Q: What surface does this nanobody cover on its target, 6-carboxy-5,6,7,8-tetrahydropterin synthase from Chlorobiales?

A: It covers a helical patch, where small nonpolar residues lie among charged ones, and an adjoining loop. All structures and binding outcomes here are computed, with no measured affinities behind them.

Q: Here is the target: MRKEPVKTELCLKFEFCASHSLSVREEPHEHLWRVSVSLSGEIQHGMIVNLPDVRQAFEAVLAPLRHSFLNENPILPSDAQATPTCETLSAFLFNAFDECLTKAFKPQNPTVQLGSVEVAICEPTGFEWGSVKRTRA

And here is the starting binder: EVQLVESGGGLVQPGGSLRLSCTASGMIFEIIIDGWYRQAPGNQRELAATIAGDGKTGYADSVKGRFTISRDKNTVYLQMNSLKPEDTAVYYCHLVFLTPSGIWKEYWGQGTQVTVSS

Backbone model:
């Protein structure tokens, strides 16, 4: 029988629309982007973190991406602007969410940790083409 | 608490110019990014121009070369030249900043109408 403690993850889901181009000859294409975030931590007073607070904070990280042309969005580092993909977006978002969590939420619960960020690219109908999940090692 | 006040919209003929401004009031510690979004009737809101805290800018393809975004302290400007009827929209200022506690916060202006017609 496994004796490992049970891990509890808080999962947060977000969506935004933004356009990108992966080739200089390609017209920008709008996509629905889905973002799934997992957090872990010890439960204190019934929660890992205050869900409305962390959700609001992460929405503000996503806000500059909404309805933008990602290739011309200076919030993104140069590699993400050059190739705005699930890979480069998940790397950007992992770093931004992790910094926010560490600075703003770890003081209340030092055990809270960003586990993963998954970015999916979808057709406007909601059909998901694929995704990249960036996970803490 | 932060408030954004936009000004400078109006009616202009094709080929004309307008300068929008957006002044943030309240406690702002570290600006992450400002943007001018626009929304024409029946369309989704789109980012027209943006300027990050470090001064790097970005533009929608439809306005590149005609619009210039700039910042002076807590006021963001959008200089719009060579205006076309397609530029007709409500323009919204958007600010994202970092609080001293490490939380990102966003604020929107109320919008200012720009109408380009003969």
């Amino acid at each position: 029988m496994r004796k490992e403690p049970v891990k509890t993850e808080l999962c947060l889901k977000f969506e935004f629309c933004a356009s990108h181009s992966l080739s200089v000859r390609e017209e920008p294409h709008e996509h629905l982007w889905r973002v799934s975030v997992s957090l872990s931590g010890e439960i204190q007073h019934g929660m890992i973190v205050n869900l409305p607070d962390v959700r609001q904070a992460f929405e503000a990280v996503l806000a500059p991406l909404r309805h933008s042309f990602l290739n011309e969005n200076p919030i993104l580092p140069s590699d993400a602007q050059a190739t705005p993909t699930c890979e480069t977006l998940s790397a950007f978002l992992f770093n931004a969410f992790d910094e926010c969590l560490t600075k703003a939420f770890k003081p209340q619960n030092p055990t809270v940790q960003l586990g993963s960020v998954e970015v999916a690219i979808c057709e406007p109908t909601g059909f998901e083409w694929g995704s990249v999940k960036r996970t803490r090692a | 608490e932060v408030q954004l006040v936009e000004s400078g919209g109006g009616l202009v003929q094709p080929g004309g110019s307008l300068r929008l401004s957006c002044t943030a009031s309240g406690m702002i510690f570290e600006i992450i990014i400002d943007g001018w979004y626009r929304q024409a009737p029946g369309n989704q809101r789109e980012l027209a121009a943006t300027i990050a805290g470090d001064g790097k800018t970005g533009y929608a393809d439809s306005v590149k070369g005609r619009f210039t975004i700039s910042r002076d302290k807590n006021t963001v400007y959008l200089q719009m030249n060579s205006l076309k009827p397609e530029d007709t929209a409500v323009y919204y200022c958007h600010l994202v900043f970092l609080t001293p506690s490490g939380i990102w916060k966003e604020y929107w202006g109320q919008g200012t109408q720009v109408t380009v017609s003969s």

How do they meet?

A: Numbering runs sequentially along each chain, not by an antibody scheme. In the binder's recognition loops, Ile33 of CDR1 rests on target Pro64, Pro74 and Ile75, while Thr50 and Ala52 of CDR2 meet target Pro74. CDR3 covers the helices, with its Trp104 against target Ala60, Val61 and Ile75. In the binder's framework, Arg45 and Leu47 hydrogen-bond through their backbones to target His67, and Lys64 forms a salt bridge with target Glu72.

Each variant makes substitutions in the parent sequence, meaning the best binder so far.

Q: What does p.Lys56Arg do?

A: The modelled interaction gets stronger. In CDR2, Lys56 only grazes target Pro74, whereas arginine lies against it and hydrogen-bonds to its backbone. The backbone of binder Tyr59 also gains a hydrogen bond to target Glu72. Arginine's longer reach and flat, hydrogen-donating tip may suit this loop. Arg56 joins the parent sequence.

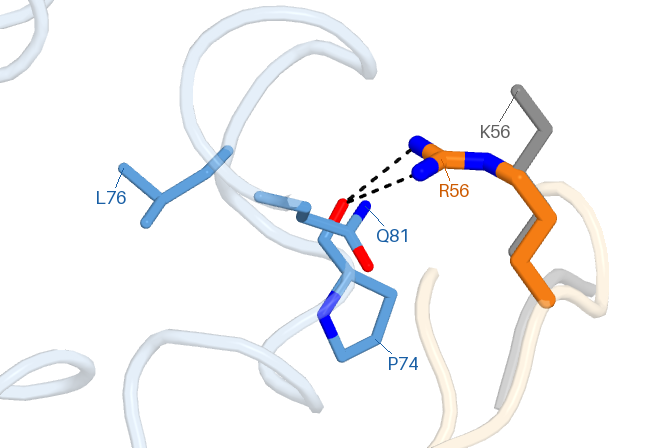
Binder p.Lys56Arg is shown with target Pro74, Leu76 and Gln81, the old side chain gray, the new one orange and the target blue. Here and below, any dashes link polar atoms that lie close in one sampled model; a bond that most other predictions lack is treated as absent in the text.

Q: What about p.Gly58Ile, p.Tyr59Phe and p.His94Trp?

A: The predicted effect is negative. In CDR2, Ile58 settles on target Pro74, but Phe59 loses the bond to target Glu72. In CDR3, Trp94 keeps target Ala63 and adds Pro64. Meanwhile, binder Leu47 loses target His67 and Ser68, and binder Thr50 loses target Pro74. The added bulk may shift the binder off existing contacts.

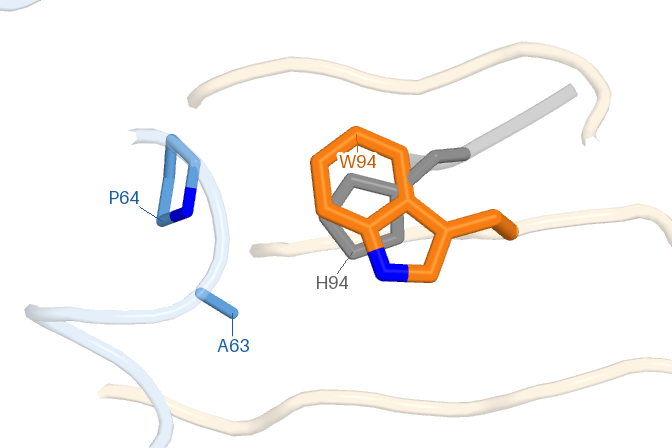
Binder p.His94Trp appears beside target Ala63 and Pro64.

Q: How do p.Ile32Val, p.Ile33Tyr and p.Thr57Asp fare?

A: The modelled interaction gets much weaker. Binder Tyr33 keeps target Pro64 but gives up Pro74 and Ile75, while binder positions 32 and 57 stay marginal. Binder Tyr37 gains a hydrogen bond to the backbone of target Arg66, and binder Tyr59 loses its bond. Reduced nonpolar packing may contribute, though no substitution is isolated.

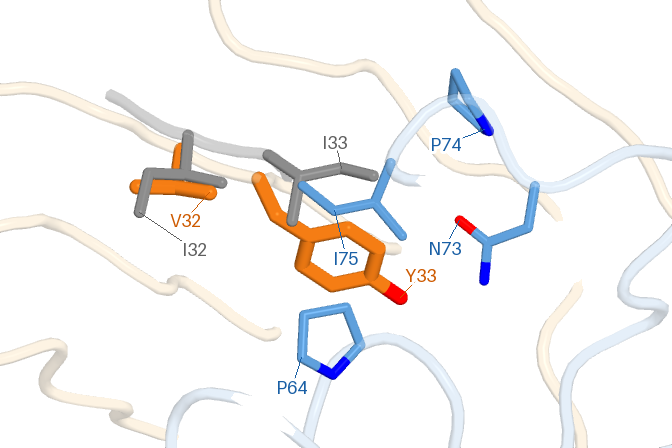
Binder p.Ile33Tyr and p.Ile32Val are drawn with target Pro64, Pro74 and Ile75.

Q: And p.Thr50Ile, p.Tyr59Met and p.Ser101Leu?

A: Their predicted effect is strongly negative. Binder Ile50 reaches target Asn73 as well as Pro74, but binder Met59 only brushes target Glu72, and binder Ile33 loses target Ile75. Position 101 in CDR3 remains peripheral. Binder Asp61 now sits near target Glu72, so repulsion between the acids may add to the cost.

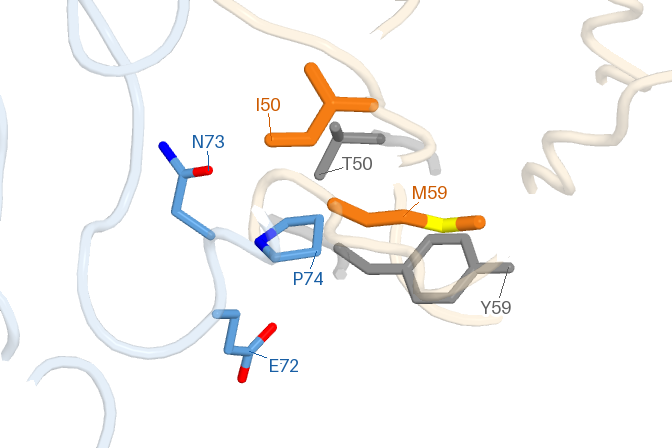
Target Glu72, Asn73 and Pro74 accompany binder p.Thr50Ile and p.Tyr59Met.

Q: What happens with p.Ile33Phe?

A: It weakens the modelled interaction. The ring retains target Pro64 and Ile75 but loses Pro74. Binder Trp104 trades target Ile75 for Cys100, and binder Tyr59 loses its bond to target Glu72. In this background, the losses apparently outweigh the gain.

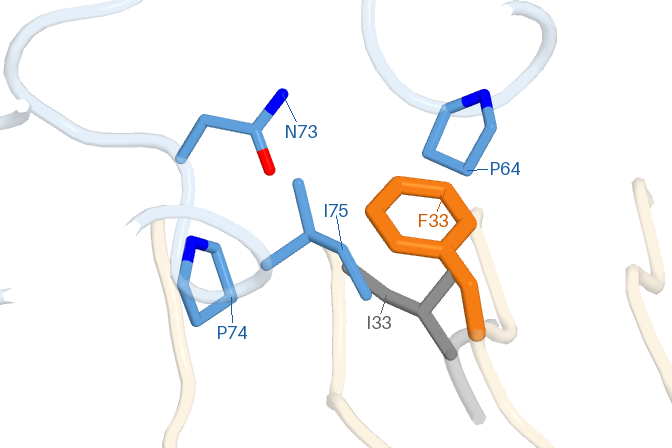
Binder p.Ile33Phe is shown with target Pro64, Pro74 and Ile75.

Q: What of p.Thr50Tyr, p.Ser101Trp and p.Trp104Tyr?

A: The modelled interaction becomes far weaker, and no reliable binding arrangement emerges, so the new contacts are unknown. Shrinking binder Trp104 could uncover target Ala60 and Val61, and tyrosine at binder position 50 could crowd target Pro74, but both are inferences from the parent sequence.

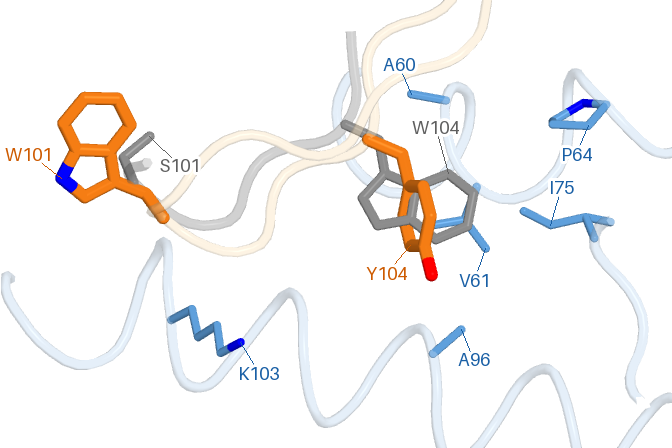
Binder p.Trp104Tyr and p.Ser101Trp appear with target Ala60, Val61, Ile75 and Lys103.

Q: How about p.Ala52Val, p.Gly58Ile and p.His94Leu?

A: The predicted effect is sharply negative, and the binder cannot be placed with confidence. Previously, binder Ala52 and Gly58 lie by target Pro74, and binder His94 rests on target Ala63. Branched side chains may fit poorly here, despite being more hydrophobic.

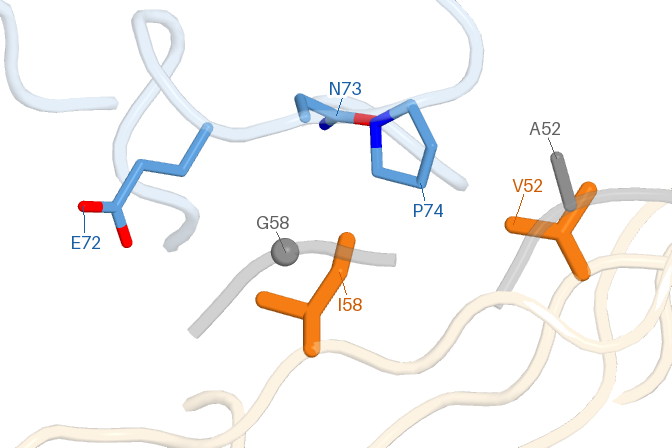
Binder p.Gly58Ile and p.Ala52Val are drawn with target Glu72, Asn73 and Pro74.

Q: What comes of p.Thr50Ala, p.Arg56Met and p.Tyr59His?

A: The modelled interaction is about unchanged, so the parent sequence stays. Binder Ala50 still meets target Pro74, while binder Met56 and His59 lose the hydrogen bonds to target Pro74 and Glu72. The contacts don't explain this tolerance, but it suggests those bonds are not indispensable.

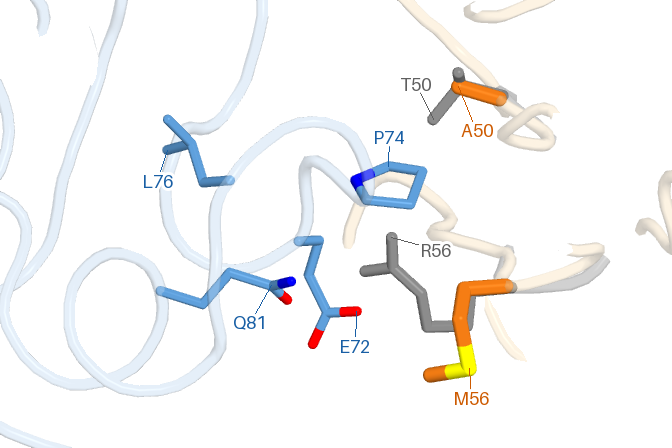
Target Glu72, Pro74 and Leu76 are shown with binder p.Arg56Met and p.Thr50Ala.

Q: And p.Thr57Ser, p.His94Ile and p.Glu106Gly?

A: This variant has a large negative predicted effect. Binder position 94 loses its packing on target Ala63, and binder position 106 exchanges a faint contact there for one with target Ala60. Binder Ser57 stays marginal. Binder Tyr37 gains hydrogen bonds to the backbones of target Pro64 and Arg66, while binder Tyr59 loses its bond. The gains may not repay a loosened hold on the helix.

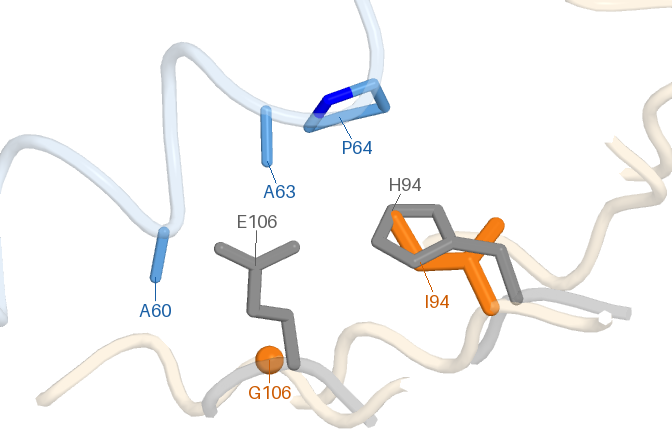
Binder p.His94Ile and p.Glu106Gly appear with target Ala60, Ala63 and Pro64.

Q: What do p.Ile33Val, p.Tyr59Asp and p.His94Asp do?

A: They greatly weaken the modelled interaction, leaving the binder's placement uncertain. Binder Asp94 would bring charge against nonpolar target Ala63, binder Asp59 could repel target Glu72, and valine offers the target's prolines less surface. Any of these might contribute.

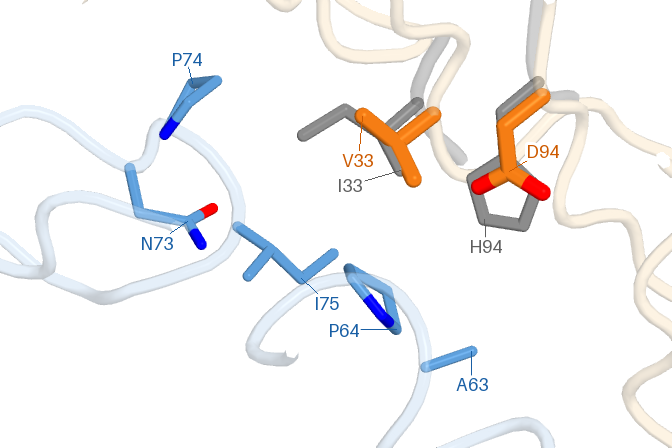
Binder p.Ile33Val and p.His94Asp are shown with target Ala63, Pro64, Pro74 and Ile75.

Q: What about p.Gly58Glu, p.Gly102Ser and p.Trp104Glu?

A: The predicted effect is strongly negative, with no dependable structure for the complex. Both binder glycines only skim the target in the parent sequence, but binder Trp104 covers a nonpolar patch, where burying glutamate is probably costly. Binder Glu58 might also repel target Glu72.

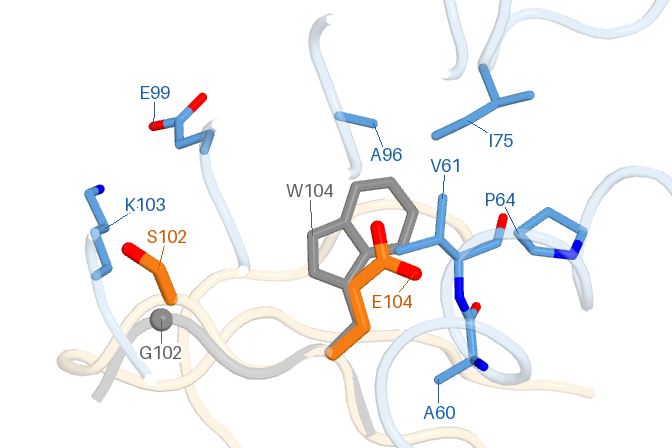
Binder p.Trp104Glu and p.Gly102Ser are overlaid on the earlier design's pose with target Ala60, Val61, Ile75 and Lys103.

Q: How do p.Ile33Phe, p.Leu98Lys and p.Ile103Thr fare?

A: Together they strengthen the modelled interaction. In CDR3, Leu98 has no stable contact, whereas Lys98 forms a salt bridge with target Glu99. Binder Thr103 loosens the packing on target Ala104, binder Phe33 retains only target Pro64, and binder Tyr59 loses its bond. However, binder Trp104 adds target Cys100 and a backbone hydrogen bond to target Gln56, and binder Glu106 settles on target Ala60.

Since p.Ile33Phe alone is unfavorable, the CDR3 substitutions probably supply the benefit or change how the ring fits. All three enter the parent sequence.

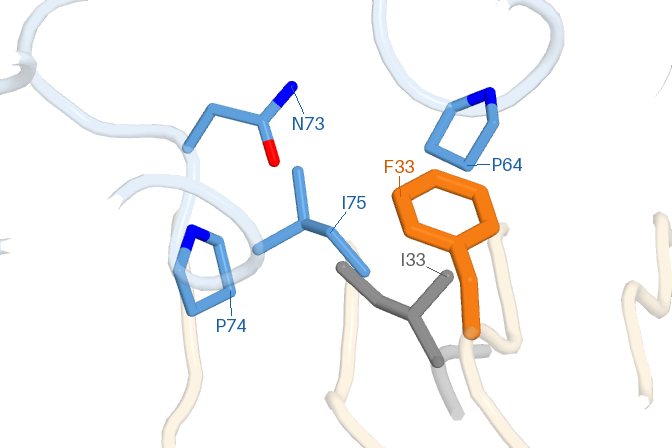
Binder p.Ile33Phe is drawn with target Pro64, Asn73, Pro74 and Ile75.

Q: What does p.Phe29His do?

A: Its predicted effect is roughly neutral. Neither residue at this CDR1 position makes a lasting contact with the target, which plausibly explains the result. The parent sequence is unchanged.

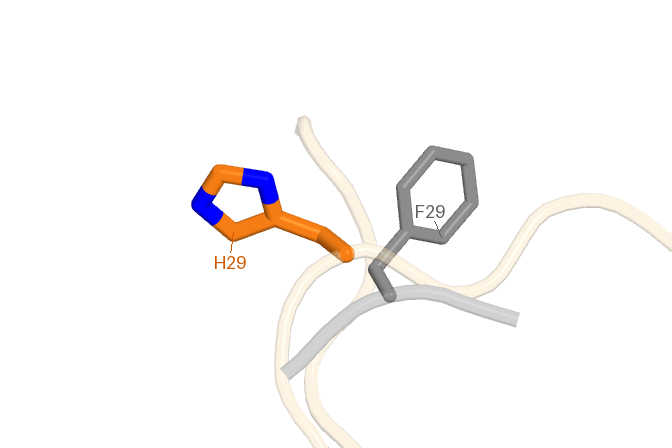
Binder p.Phe29His appears with no target residue near enough to draw.

Q: And p.Phe29His with p.Thr50Ser and p.Pro100Arg?

A: The predicted effect is positive, and all three are carried forward. Binder Ser50 rests on target Pro74 as threonine does, while binder positions 29 and 100 lack stable contacts before and after. Binder Arg56 gains a hydrogen bond to the backbone of target Leu76. The smaller serine might let CDR2 settle differently, but its role cannot be separated from the others.

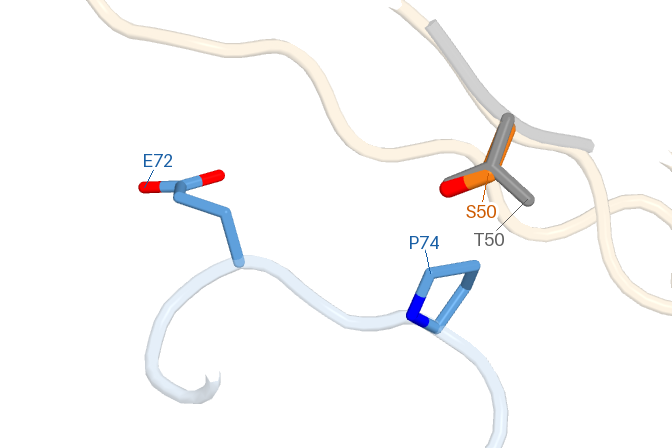
Binder p.Thr50Ser is shown beside target Glu72 and Pro74.

Q: What happens with p.Phe33Glu, p.Tyr59Leu and p.Ser101Phe?

A: The modelled interaction gets far weaker, and the binder finds no convincing position. In the current parent sequence, Phe33 lies on target Pro64 and Ile75, while binder Tyr59 and Ser101 hardly reach the target. Putting charge on that nonpolar surface is a plausible cause.

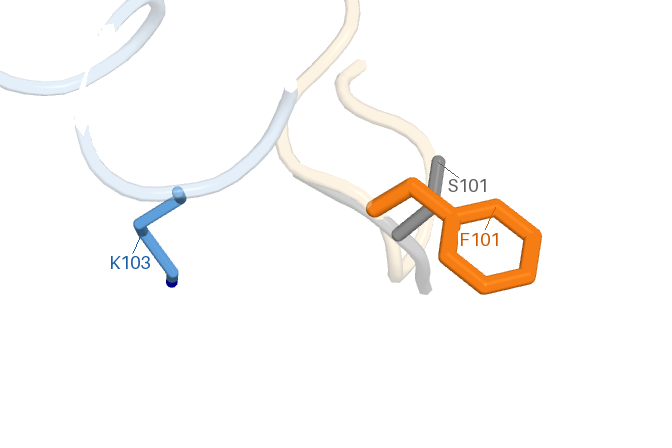
Binder p.Ser101Phe is overlaid on the earlier design's pose with target Lys103.

Q: What about p.Glu106Arg?

A: This single substitution has a strongly negative predicted effect, with no trustworthy binding geometry. Binder Glu106 lies against target Ala60 and Ala63, with no salt bridge to the target to lose. The longer, oppositely charged arginine may crowd the helix or disturb CDR3.

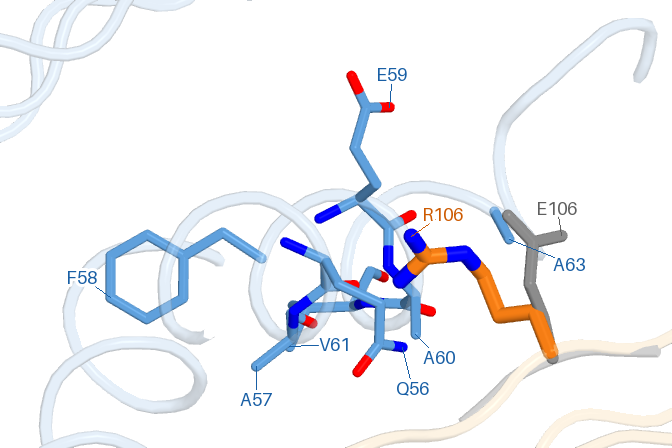
Binder p.Glu106Arg is placed on the earlier design's pose with target Glu59, Ala60 and Ala63.

Q: And p.Phe33Leu, p.Thr57Gln and p.Trp104Arg?

A: The modelled interaction weakens greatly, and the new contacts cannot be assigned. Binder Thr57 is peripheral, but the other substitutions remove aromatic rings from target Pro64 and Ile75 and from target Ala60, Val61 and Cys100. Charged arginine is probably a poor replacement on the latter patch.

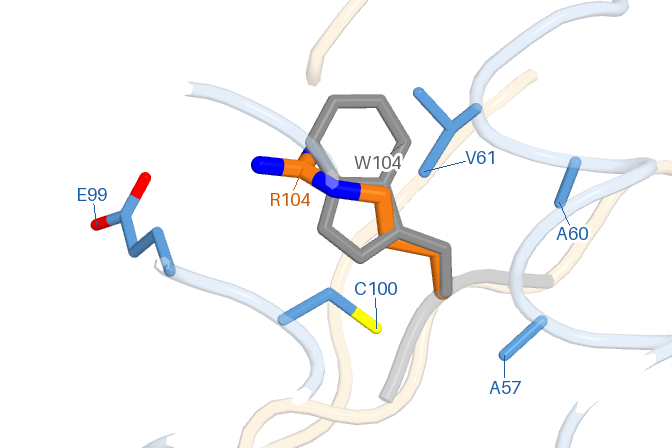
Binder p.Trp104Arg is overlaid on the earlier design's pose with target Ala60, Val61 and Cys100.

Q: Which design comes out best overall?

A: The one carrying p.Phe29His, p.Ile33Phe, p.Thr50Ser, p.Lys56Arg, p.Leu98Lys, p.Pro100Arg and p.Ile103Thr. Its modelled interaction is much stronger than the starting binder's, and its interface is confidently predicted.

Its sequence is: EVQLVESGGGLVQPGGSLRLSCTASGMIHEIIFDGWYRQAPGNQRELAASIAGDGRTGYADSVKGRFTISRDKNTVYLQMNSLKPEDTAVYYCHLVFKTRSGTWKEYWGQGTQVTVSS

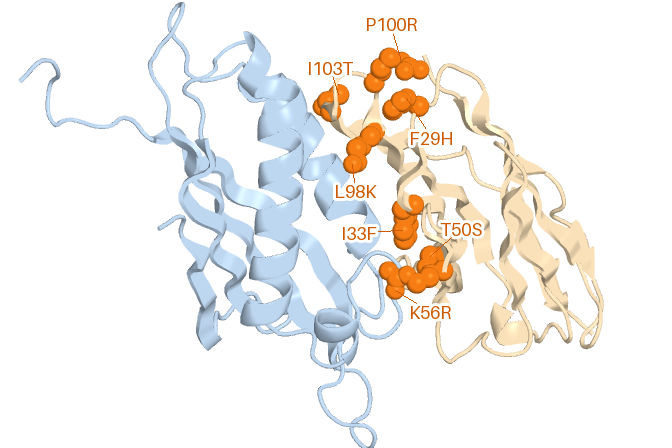
The final complex shows the target in pale blue and the binder in pale orange, with side chains that differ from the start as orange spheres.

Q: So what does this target want from a binder?

A: The predictions favor nonpolar cover at the center: binder Trp104 over target Ala60, Val61 and Cys100, binder Val96 on target Pro64, and a hydrophobic binder residue 33, isoleucine or phenylalanine depending on context. They also favor keeping binder His94 and Glu106 against target Ala63.

Along the target's loop, they favor small side chains at binder positions 50 and 52 beside target Pro74, with binder Arg56 as a useful but apparently replaceable donor to the target backbone. The best design retains the backbone bonds from binder Arg45 and Leu47 to target His67, and pairs binder Lys64 and Lys98 with target Glu72 and Glu99, respectively.

The predictions disfavor arginine at binder position 106. Variants that replace binder Trp104 or His94, enlarge binder positions 50, 52 or 58, or put charge on the nonpolar center also fare poorly, though those warnings rest on combined substitutions.